Mutations at the interface of an antibody and a phage connector protein

A phenylalanine stood on one helix of the target, a phage gp6-like head-tail connector protein from Bacillota, and the heavy chain of the starting antibody Fv gathered around its ring. All structures and binding outcomes here were computed, and none was measured.

Target sequence: MDELLKKLKDRLHILHNDEDEQLKQLLSSSIFSLKNQCGYFDETTNLLAQELIFERVRYAYNDSLEYFDKNFRTQIINLALSVGEIE

Starting antibody: VH: EVQLVQSGAEVKKPGESLKISCKGSGYDFTTSFIGWVRQMPGKGLEWMGMIFPDNGETRYSPSFQGQVTISADKSITTAYLQWSSLKASDTAMYYCARLGFMRGRYGLDPWGQGTLVTVSS VL: DIVMTQTPLSSPVTLGQPASISCRSSQSLVNFFGITYLSWLQQRPGQPPRLLIYKASNRYSGVPDRFSGSGAGTDFTLKISRVEAEDVGVYYCMQIVDDPATFGGGTKVEIK

The predicted pose of the binder on its target:
């Protein structure tokens, strides 16, 4: 979690710690939602999953979550294919 | 063999707390969800919510949000359902069930044997 | 929440005759990937539920071939081609397409 939070904050250009608990909650929620949708992955080692997790958090953080599935449809399908859950 | 084994029946009084358990075996507990289902006497099945035991993230059905707490301890492959203050209306059979990921997602399989909770004065 | 409506509420059936149970959903049960996540459960008297049918039409392991599921979109059917005494119980449809998961109200199958 702390390593993912550091990567997330770097990606979002967040330099302070004031929102760390909110960001951790968004990370946990995004991991849950993508695993429920796509199948199992190890978020500490799966880089495709990490990219989608961070983008989903970015959408949620900016009150745009309703657009995430549409805008990342191809990448979500690729994750599900890469973990062997669809064919 | 994949199994979910629940804690034994409980007889309680209104206002008491309770924590019941669901222990998984025969699979990787951290790669599936555990759901909780209520069945009131003579009634149908009601979804209460689910947990992903690996990170402890939960989702509750709206009618159960704030009414119960779902938790897990992955080190002992166990999920929990708990009440801080039981009501007579909590009298029911409570089931846990596994929900797999897409490749292994067949619905809810297996189911625990159930834990009967009786709350009466 | 997706509402699941089952009919009939009770289905008394003569041994060896067919039974048919309907389930209708308030929304399409096709998920993001085009997979229909409609399941059928059987609960025999005094037992926990068990899975019969997954993804609308696939029999789960160990389920006799007299059980079949069909349907698409919002309208689904479970059929028992020749009811046996062991088929007595309550049957539920269930969706896991959208959170929260929801169940139909149940259909009791009994021998008349």
């Amino acid at each position: 979690m702390d390593e993912l939070l550091k990567k997330l904050k770097d990606r979002l250009h967040i330099l302070h710690n004031d929102e760390d608990e909110q960001l951790k909650q968004l990370l946990s929620s995004s991991i849950f939602s993508l695993k429920n949708q796509c199948g199992y992955f190890d978020e500490t080692t799966n880089l495709l999953a990490q990219e989608l997790i961070f983008e989903r958090v970015r959408y949620a953080y900016n009150d745009s979550l309703e657009y995430f599935d549409k805008n990342f449809r191809t990448q979500i399908i690729n994750l599900a294919l890469s973990v062997g859950e669809i064919e | 063999e994949v199994q979910l084994v629940q804690s034994g029946a409980e007889v309680k009084k209104p206002g008491e707390s309770l924590k019941i358990s669901c222990k998984g075996s025969g699979y990787d507990f951290t790669t599936s969800f555990i759901g909780w289902v209520r069945q009131m006497p003579g009634k149908g099945l009601e979804w209460m919510g689910m947990i992903f035991p690996d990170n402890g993230e939960t989702r509750y059905s709206p009618s159960f949000q704030g009414q119960v707490t779902i938790s897990a301890d992955k080190s002992i492959t166990t999920a929990y359902l708990q009440w801080s203050s039981l009501k007579a209306s909590d009298t029911a059979m409570y089931y846990c069930a596994r929900l797999g990921f897409m490749r292994g997602r067949y619905g809810l399989d297996p189911w625990g044997q159930g834990t009967l909770v009786t709350v009466s004065s | 929440d997706i509402v699941m409506t089952q009919t009939p509420l009770s289905s008394p059936v003569t041994l060896g005759q067919p039974a048919s149970i309907s389930c209708r959903s308030s929304q399409s049960l096709v998920n993001f990937f085009g997979i229909t996540y409609l399941s059928w459960l059987q609960q025999r008297p005094g037992q926990p539920p068990r899975l019969l049918i997954y993804k609308a039409s696939n029999r789960y392991s160990g389920v006799p071939d007299r059980f079949s599921g069909s349907g698409a979109g919002t309208d689904f059917t479970l059929k028992i081609s020749r009811v046996e005494a062991e088929d007595v119980g309550v049957y539920y449809c269930m969706q896991i397409v959208d959170d929260p998961a929801t169940f139909g109200g149940g259909t009791k199958v009994e021998i008349k």

That residue was target Phe32. Numbering runs sequentially along each chain, and antibody residues are labelled heavy or light. The starting antibody served as the first running best.

1. Against the target, the candidate with heavy Glu57Ala and Met102Arg was predicted to perform better than the running best. The alanine kept contact with target Phe32 but gave up Ser28 and Ser29. The arginine only grazed target Glu85, whereas methionine had rested against Glu85 and Ile86, and heavy Arg103 left Glu85 for a salt bridge with target Glu87. Added positive charge may have suited this acidic tail, but neither mutation could be credited alone. Both were carried forward.

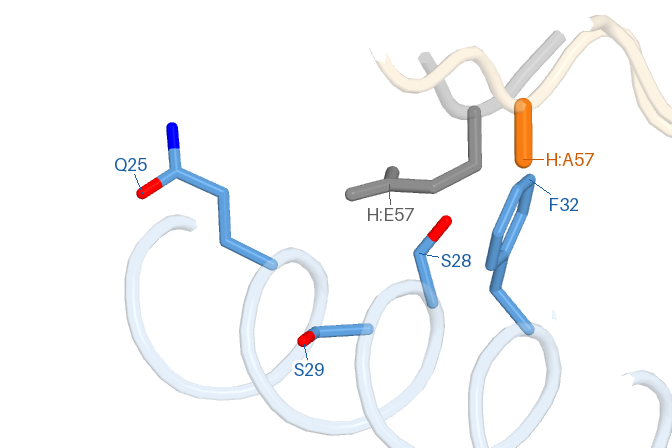
Heavy Glu57Ala beside target Ser28, Ser29 and Phe32, with the old side chain gray, the new one orange and target residues blue. Dashes in these pictures mark polar contacts in a single prediction; the text follows the consensus of the predictions, so the two can differ.

2. With light Phe33Leu in place, predicted binding was far stronger than for the running best. In CDR-L1, phenylalanine had touched target Gln37, Cys38, Ile76, Ile77, Ala80 and Ile86, of which leucine kept Ala80 and Ile86. Heavy Arg102 gained contact with target Cys38 and a salt bridge to Glu85, while heavy Arg103 lost its bridge to target Glu87. The smaller hydrophobic side chain may have let neighboring loops settle better. The mutation was kept.

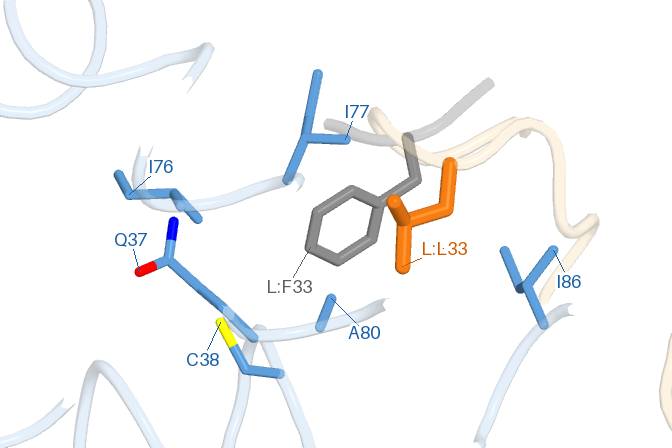
Light Phe33Leu with target Gln37, Cys38, Ile76, Ile77, Ala80 and Ile86.

3. For predicted binding, heavy Ala57Gly was very harmful. In the running best, this CDR-H2 alanine lay against target Ser28 and Phe32, whereas the glycine candidate could not be placed reliably. Removing the methyl group probably cost packing and loosened the loop. Alanine stayed.

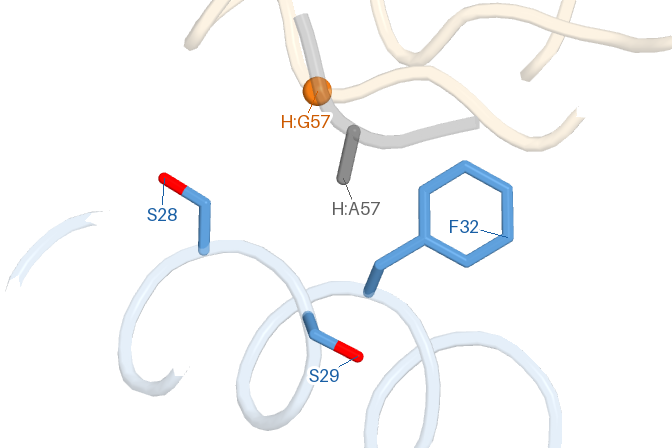
Heavy Ala57Gly near target Ser28, Ser29 and Phe32.

4. The heavy Phe52Asp candidate was predicted to perform far worse than the running best. The CDR-H2 ring had leaned on target Phe32 and Lys35. Aspartate instead formed a salt bridge with Lys35, and heavy Asn55 and Ala57 lost hold of target Ser28. The charge pair apparently could not repay the lost nonpolar packing, and phenylalanine was retained.

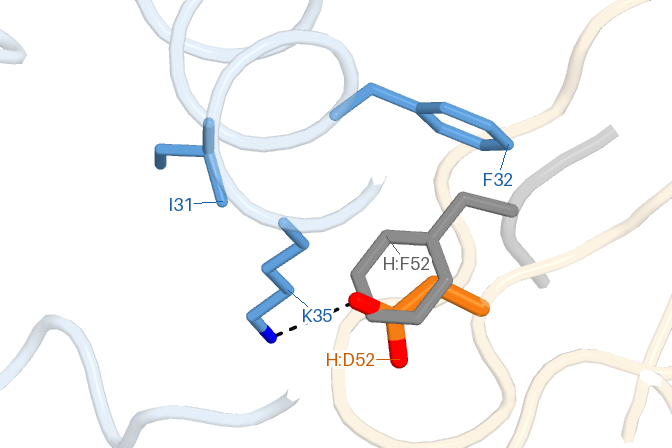
Heavy Phe52Asp beside target Ile31, Phe32 and Lys35.

5. With light Leu33Asp in place, modelled binding was far weaker. Leucine had covered target Ala80 and Ile86, and no dependable complex emerged with aspartate. A carboxylate is costly to strip of water, which probably made it a poor partner for these nonpolar residues. The mutation was dropped.

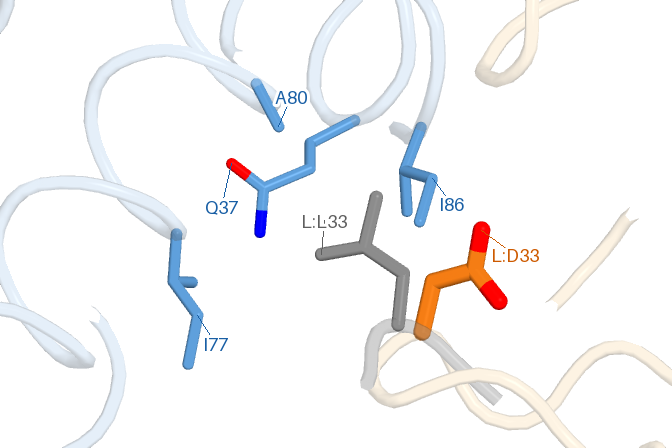
Light Leu33Asp, laid onto the earlier design's pose, near target Ala80 and Ile86.

6. For computed binding, light Phe32Glu was highly detrimental. This CDR-L1 phenylalanine had rested on target Gln37, Ile76, Ile77 and Ala80, while the candidate's placement was uncertain. The largely hydrophobic patch presumably offered little to a negative charge. Phenylalanine remained.

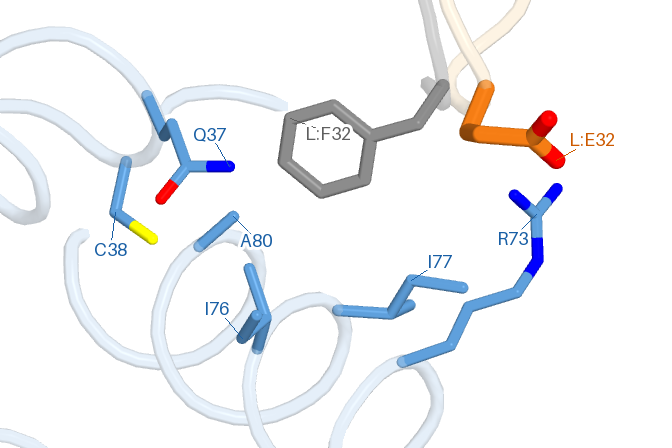
Light Phe32Glu, laid onto the earlier design's pose, with target Gln37, Ile76, Ile77 and Ala80.

7. Against the target, the light Phe32Ile candidate was expected to perform far worse than the running best. Isoleucine kept target Ile76 but exchanged Gln37, Ile77 and Ala80 for Asp69 and Arg73. The antibody shifted, so that heavy Phe52 left target Phe32 and heavy Asn55 left target Ser28, although heavy Tyr106 gained a hydrogen bond to target Glu85. Hydrophobicity without the flat ring seemed insufficient, and the candidate was set aside.

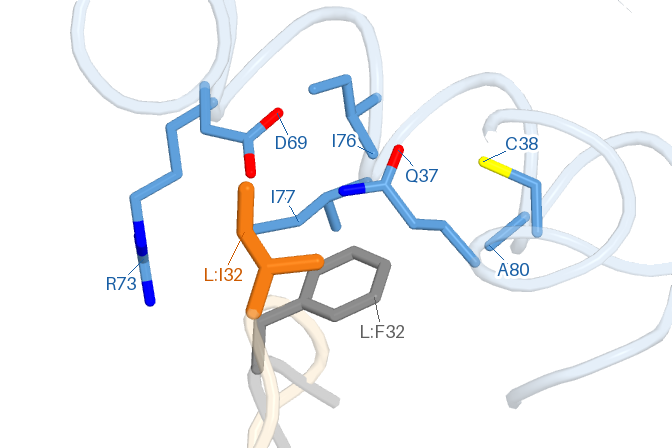
Light Phe32Ile among target Gln37, Asp69, Arg73, Ile76, Ile77 and Ala80.

8. With heavy Phe101Val and Arg103Gly in CDR-H3, predicted binding was far weaker. The phenylalanine had contacted target Lys35, Gly39 and Tyr40, and the arginine had made hydrogen bonds with target Gly84 and Glu85. No trustworthy arrangement was obtained for the candidate. Shorter reach, lost bonds or a more flexible loop could each have contributed, and neither mutation was kept.

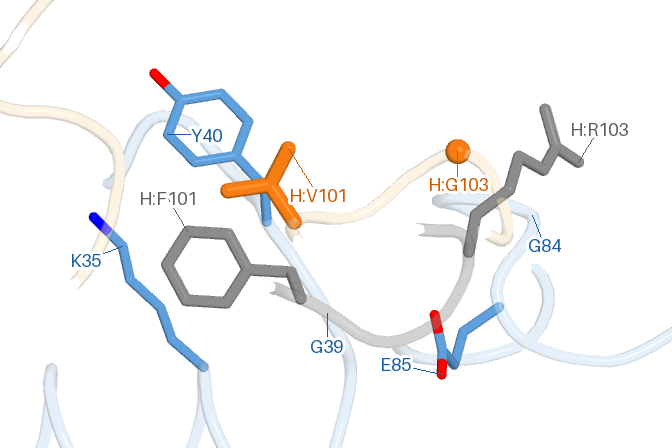
Heavy Phe101Val and Arg103Gly with target Lys35, Gly39, Tyr40, Gly84 and Glu85.

9. For predicted binding, heavy Phe101Met was beneficial. Methionine met target Lys35, Gly39 and Tyr40 just as phenylalanine had, so the contacts alone did not explain the gain. A long, flexible side chain may have followed this surface more closely than a rigid ring. The candidate became the running best.

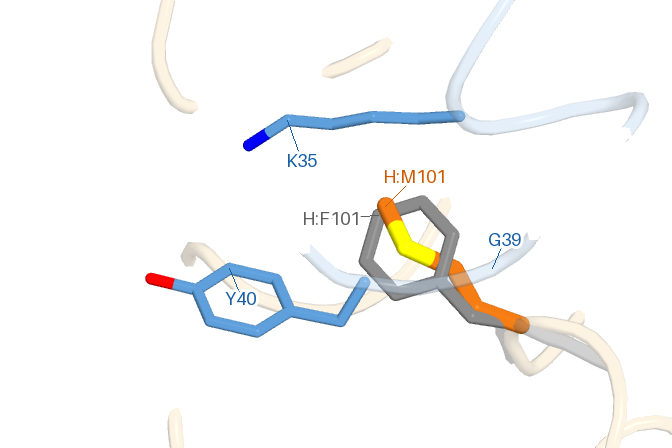
Heavy Phe101Met beside target Lys35, Gly39 and Tyr40.

10. The heavy Arg103His candidate was computed to perform far worse than the running best. By this stage the arginine lay along target Glu85 and formed a salt bridge with it, whereas histidine left the complex poorly defined. Being shorter and mostly uncharged at neutral pH, histidine probably could not sustain that pairing. Arginine was retained.

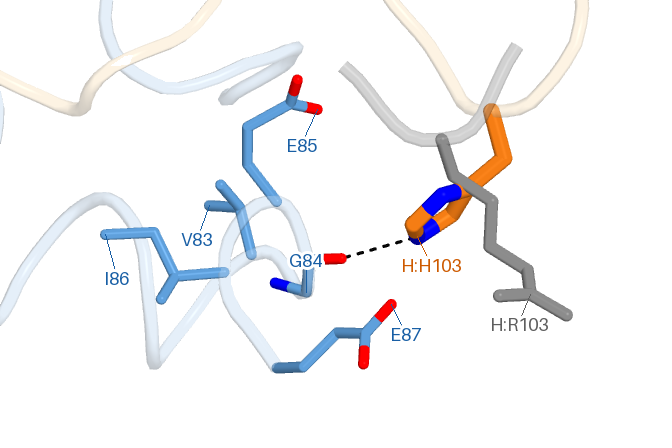
Heavy Arg103His near target Gly84, Glu85, Ile86 and Glu87.

11. With heavy Met50Ser in place, expected binding was far weaker. The CDR-H2 methionine had pressed against target Phe32, and the serine candidate had no reliable fit. A small polar residue probably left part of that ring uncovered. Methionine stayed.

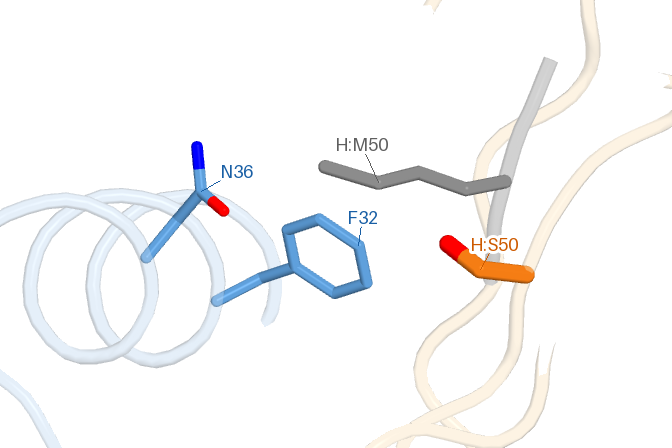
Heavy Met50Ser with target Phe32 and Asn36.

12. For modelled binding, light Phe32Tyr was very harmful. Tyrosine added only a hydroxyl to the ring that had contacted target Gln37, Ile76, Ile77 and Ala80, yet the antibody could no longer be positioned with confidence. The patch may have lacked room or a hydrogen-bond partner for that group. The mutation was discarded.

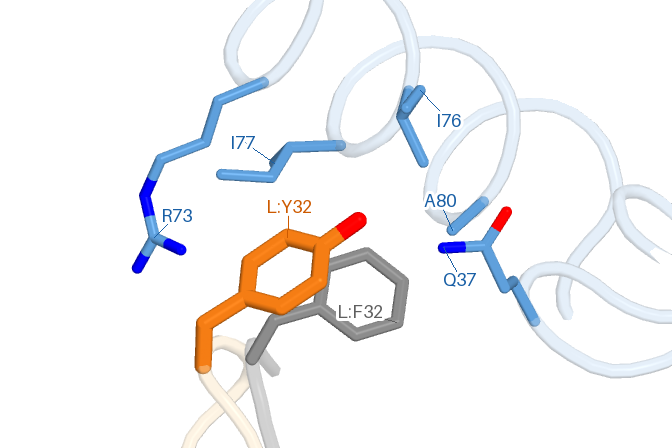
Light Phe32Tyr, laid onto the earlier design's pose, beside target Gln37, Ile76, Ile77 and Ala80.

13. The candidate with heavy Arg102His and Arg103Lys was predicted to perform far worse than the running best. Heavy Arg102 had touched target Cys38 and hydrogen-bonded to the backbone of Ala80, while heavy Arg103 had paired with target Glu85. The new contacts were uncertain. Lysine preserved a charge, but both guanidinium groups were gone, and their contributions could not be separated. The arginines remained.

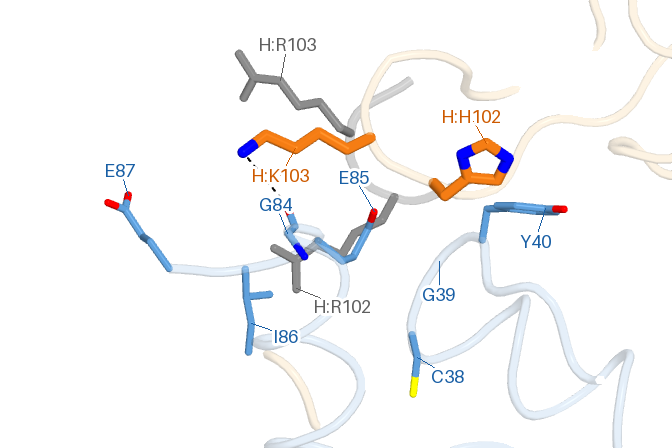
Heavy Arg102His and Arg103Lys near target Cys38, Tyr40, Glu85 and Glu87.

14. With heavy Asn55Ser in place, computed binding was far weaker. The CDR-H2 asparagine had sat against target Ser28 and hydrogen-bonded to its backbone. Serine yielded no convincing complex and, although polar, may have been too short to make that bond. It was not adopted.

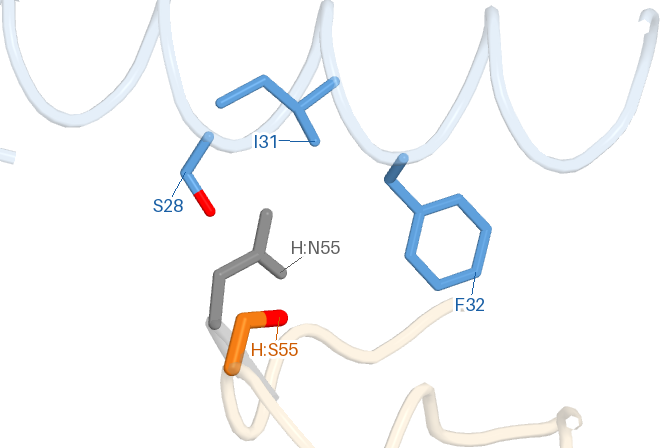
Heavy Asn55Ser beside target Ser28, Ile31 and Phe32.

15. For predicted binding, heavy Asn55Thr together with Met101Leu was highly detrimental. The asparagine had bonded to target Ser28, and the methionine had lain against target Lys35, Gly39 and Tyr40. The candidate's position was unresolved. Both replacements were shorter and branched, so either might have fitted poorly, and neither was carried forward.

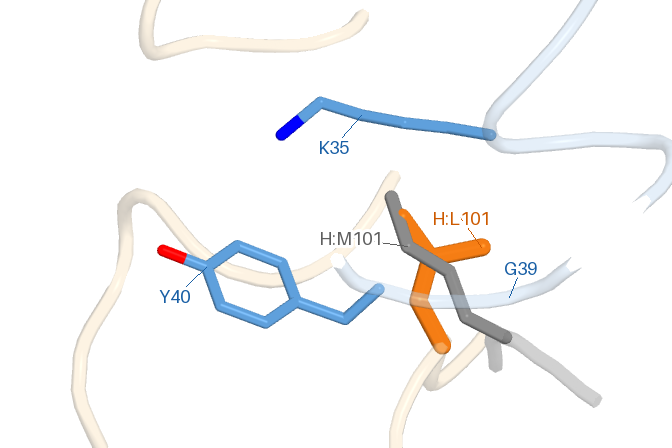
Heavy Met101Leu with target Lys35, Gly39 and Tyr40.

16. Against the target, the heavy Asn55Tyr candidate was expected to perform far worse than the running best. Tyrosine reached target Met1, Ile31 and Glu43, hydrogen-bonding to the last, but gave up the backbone bond to Ser28. That particular bond may have been worth more than the wider contact. Asparagine stayed.

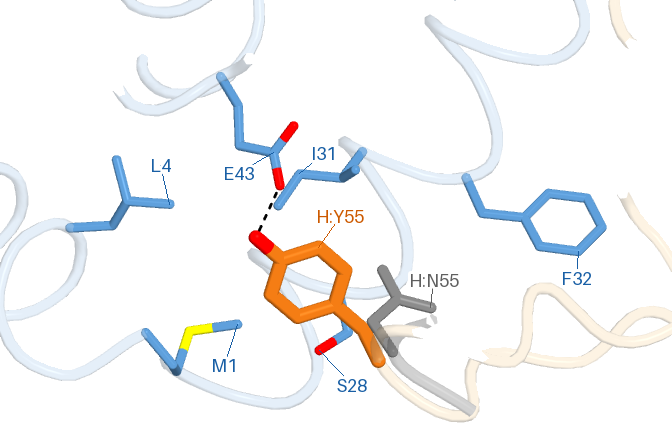
Heavy Asn55Tyr among target Met1, Ser28, Ile31 and Glu43.

17. With heavy Thr31Arg and Ala57Gly in place, predicted binding was far weaker. The CDR-H1 threonine had touched target Tyr40, and the alanine target Ser28 and Phe32. No dependable model of the new interface emerged. Because the glycine mutation had been very harmful alone, the arginine's effect remained unknown. Both were dropped.

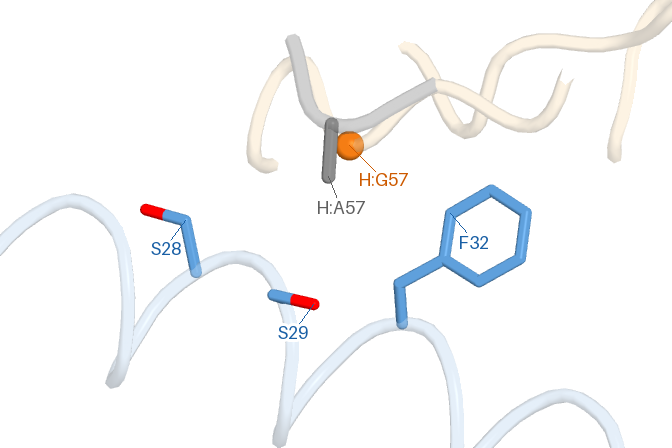
Heavy Ala57Gly, laid onto the earlier design's pose, near target Ser28, Ser29 and Phe32.

The best design overall was candidate 9, which carried heavy Glu57Ala, Phe101Met and Met102Arg with light Phe33Leu. Its interface was modelled with confidence, and its predicted binding was far better than that of the starting antibody.

Final antibody: VH: EVQLVQSGAEVKKPGESLKISCKGSGYDFTTSFIGWVRQMPGKGLEWMGMIFPDNGATRYSPSFQGQVTISADKSITTAYLQWSSLKASDTAMYYCARLGMRRGRYGLDPWGQGTLVTVSS VL: DIVMTQTPLSSPVTLGQPASISCRSSQSLVNFLGITYLSWLQQRPGQPPRLLIYKASNRYSGVPDRFSGSGAGTDFTLKISRVEAEDVGVYYCMQIVDDPATFGGGTKVEIK

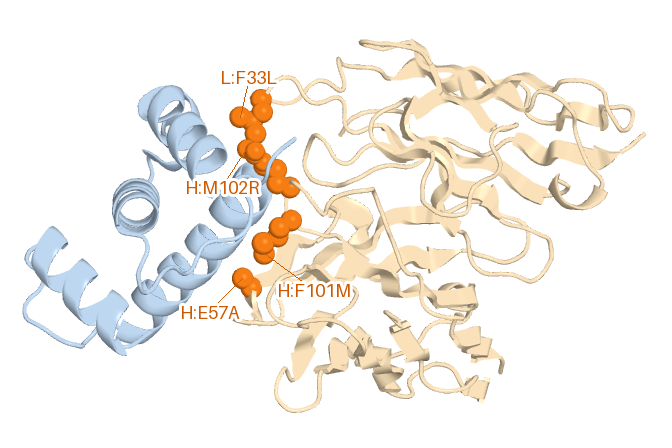
The whole final complex, with the target pale blue, the antibody pale orange and side chains that differ from the start as orange spheres.

The predictions favored a nonpolar enclosure for target Phe32, built from heavy Phe33, Met50, Phe52 and a small Ala57. Hydrogen bonds bordered it, from heavy Asn55 to target Ser28, heavy Arg59 to target Ser29 and Ser33, and heavy Arg105 to target Asn36. In CDR-H3 they favored flexible methionine at heavy 101 against target Lys35, Gly39 and Tyr40, and arginines at heavy 102 and 103 to reach the target's Ala80 backbone and Glu85 carboxylate. On the patch around target Ile76, Ile77 and Ala80, they preferred phenylalanine at light 32 and leucine at light 33.

They disfavored acidic residues on the hydrophobic patches, isoleucine or tyrosine at light 32, serine at heavy 50, glycine at heavy 57, histidine at heavy 103, and either a shorter or a bulkier substitute for heavy Asn55.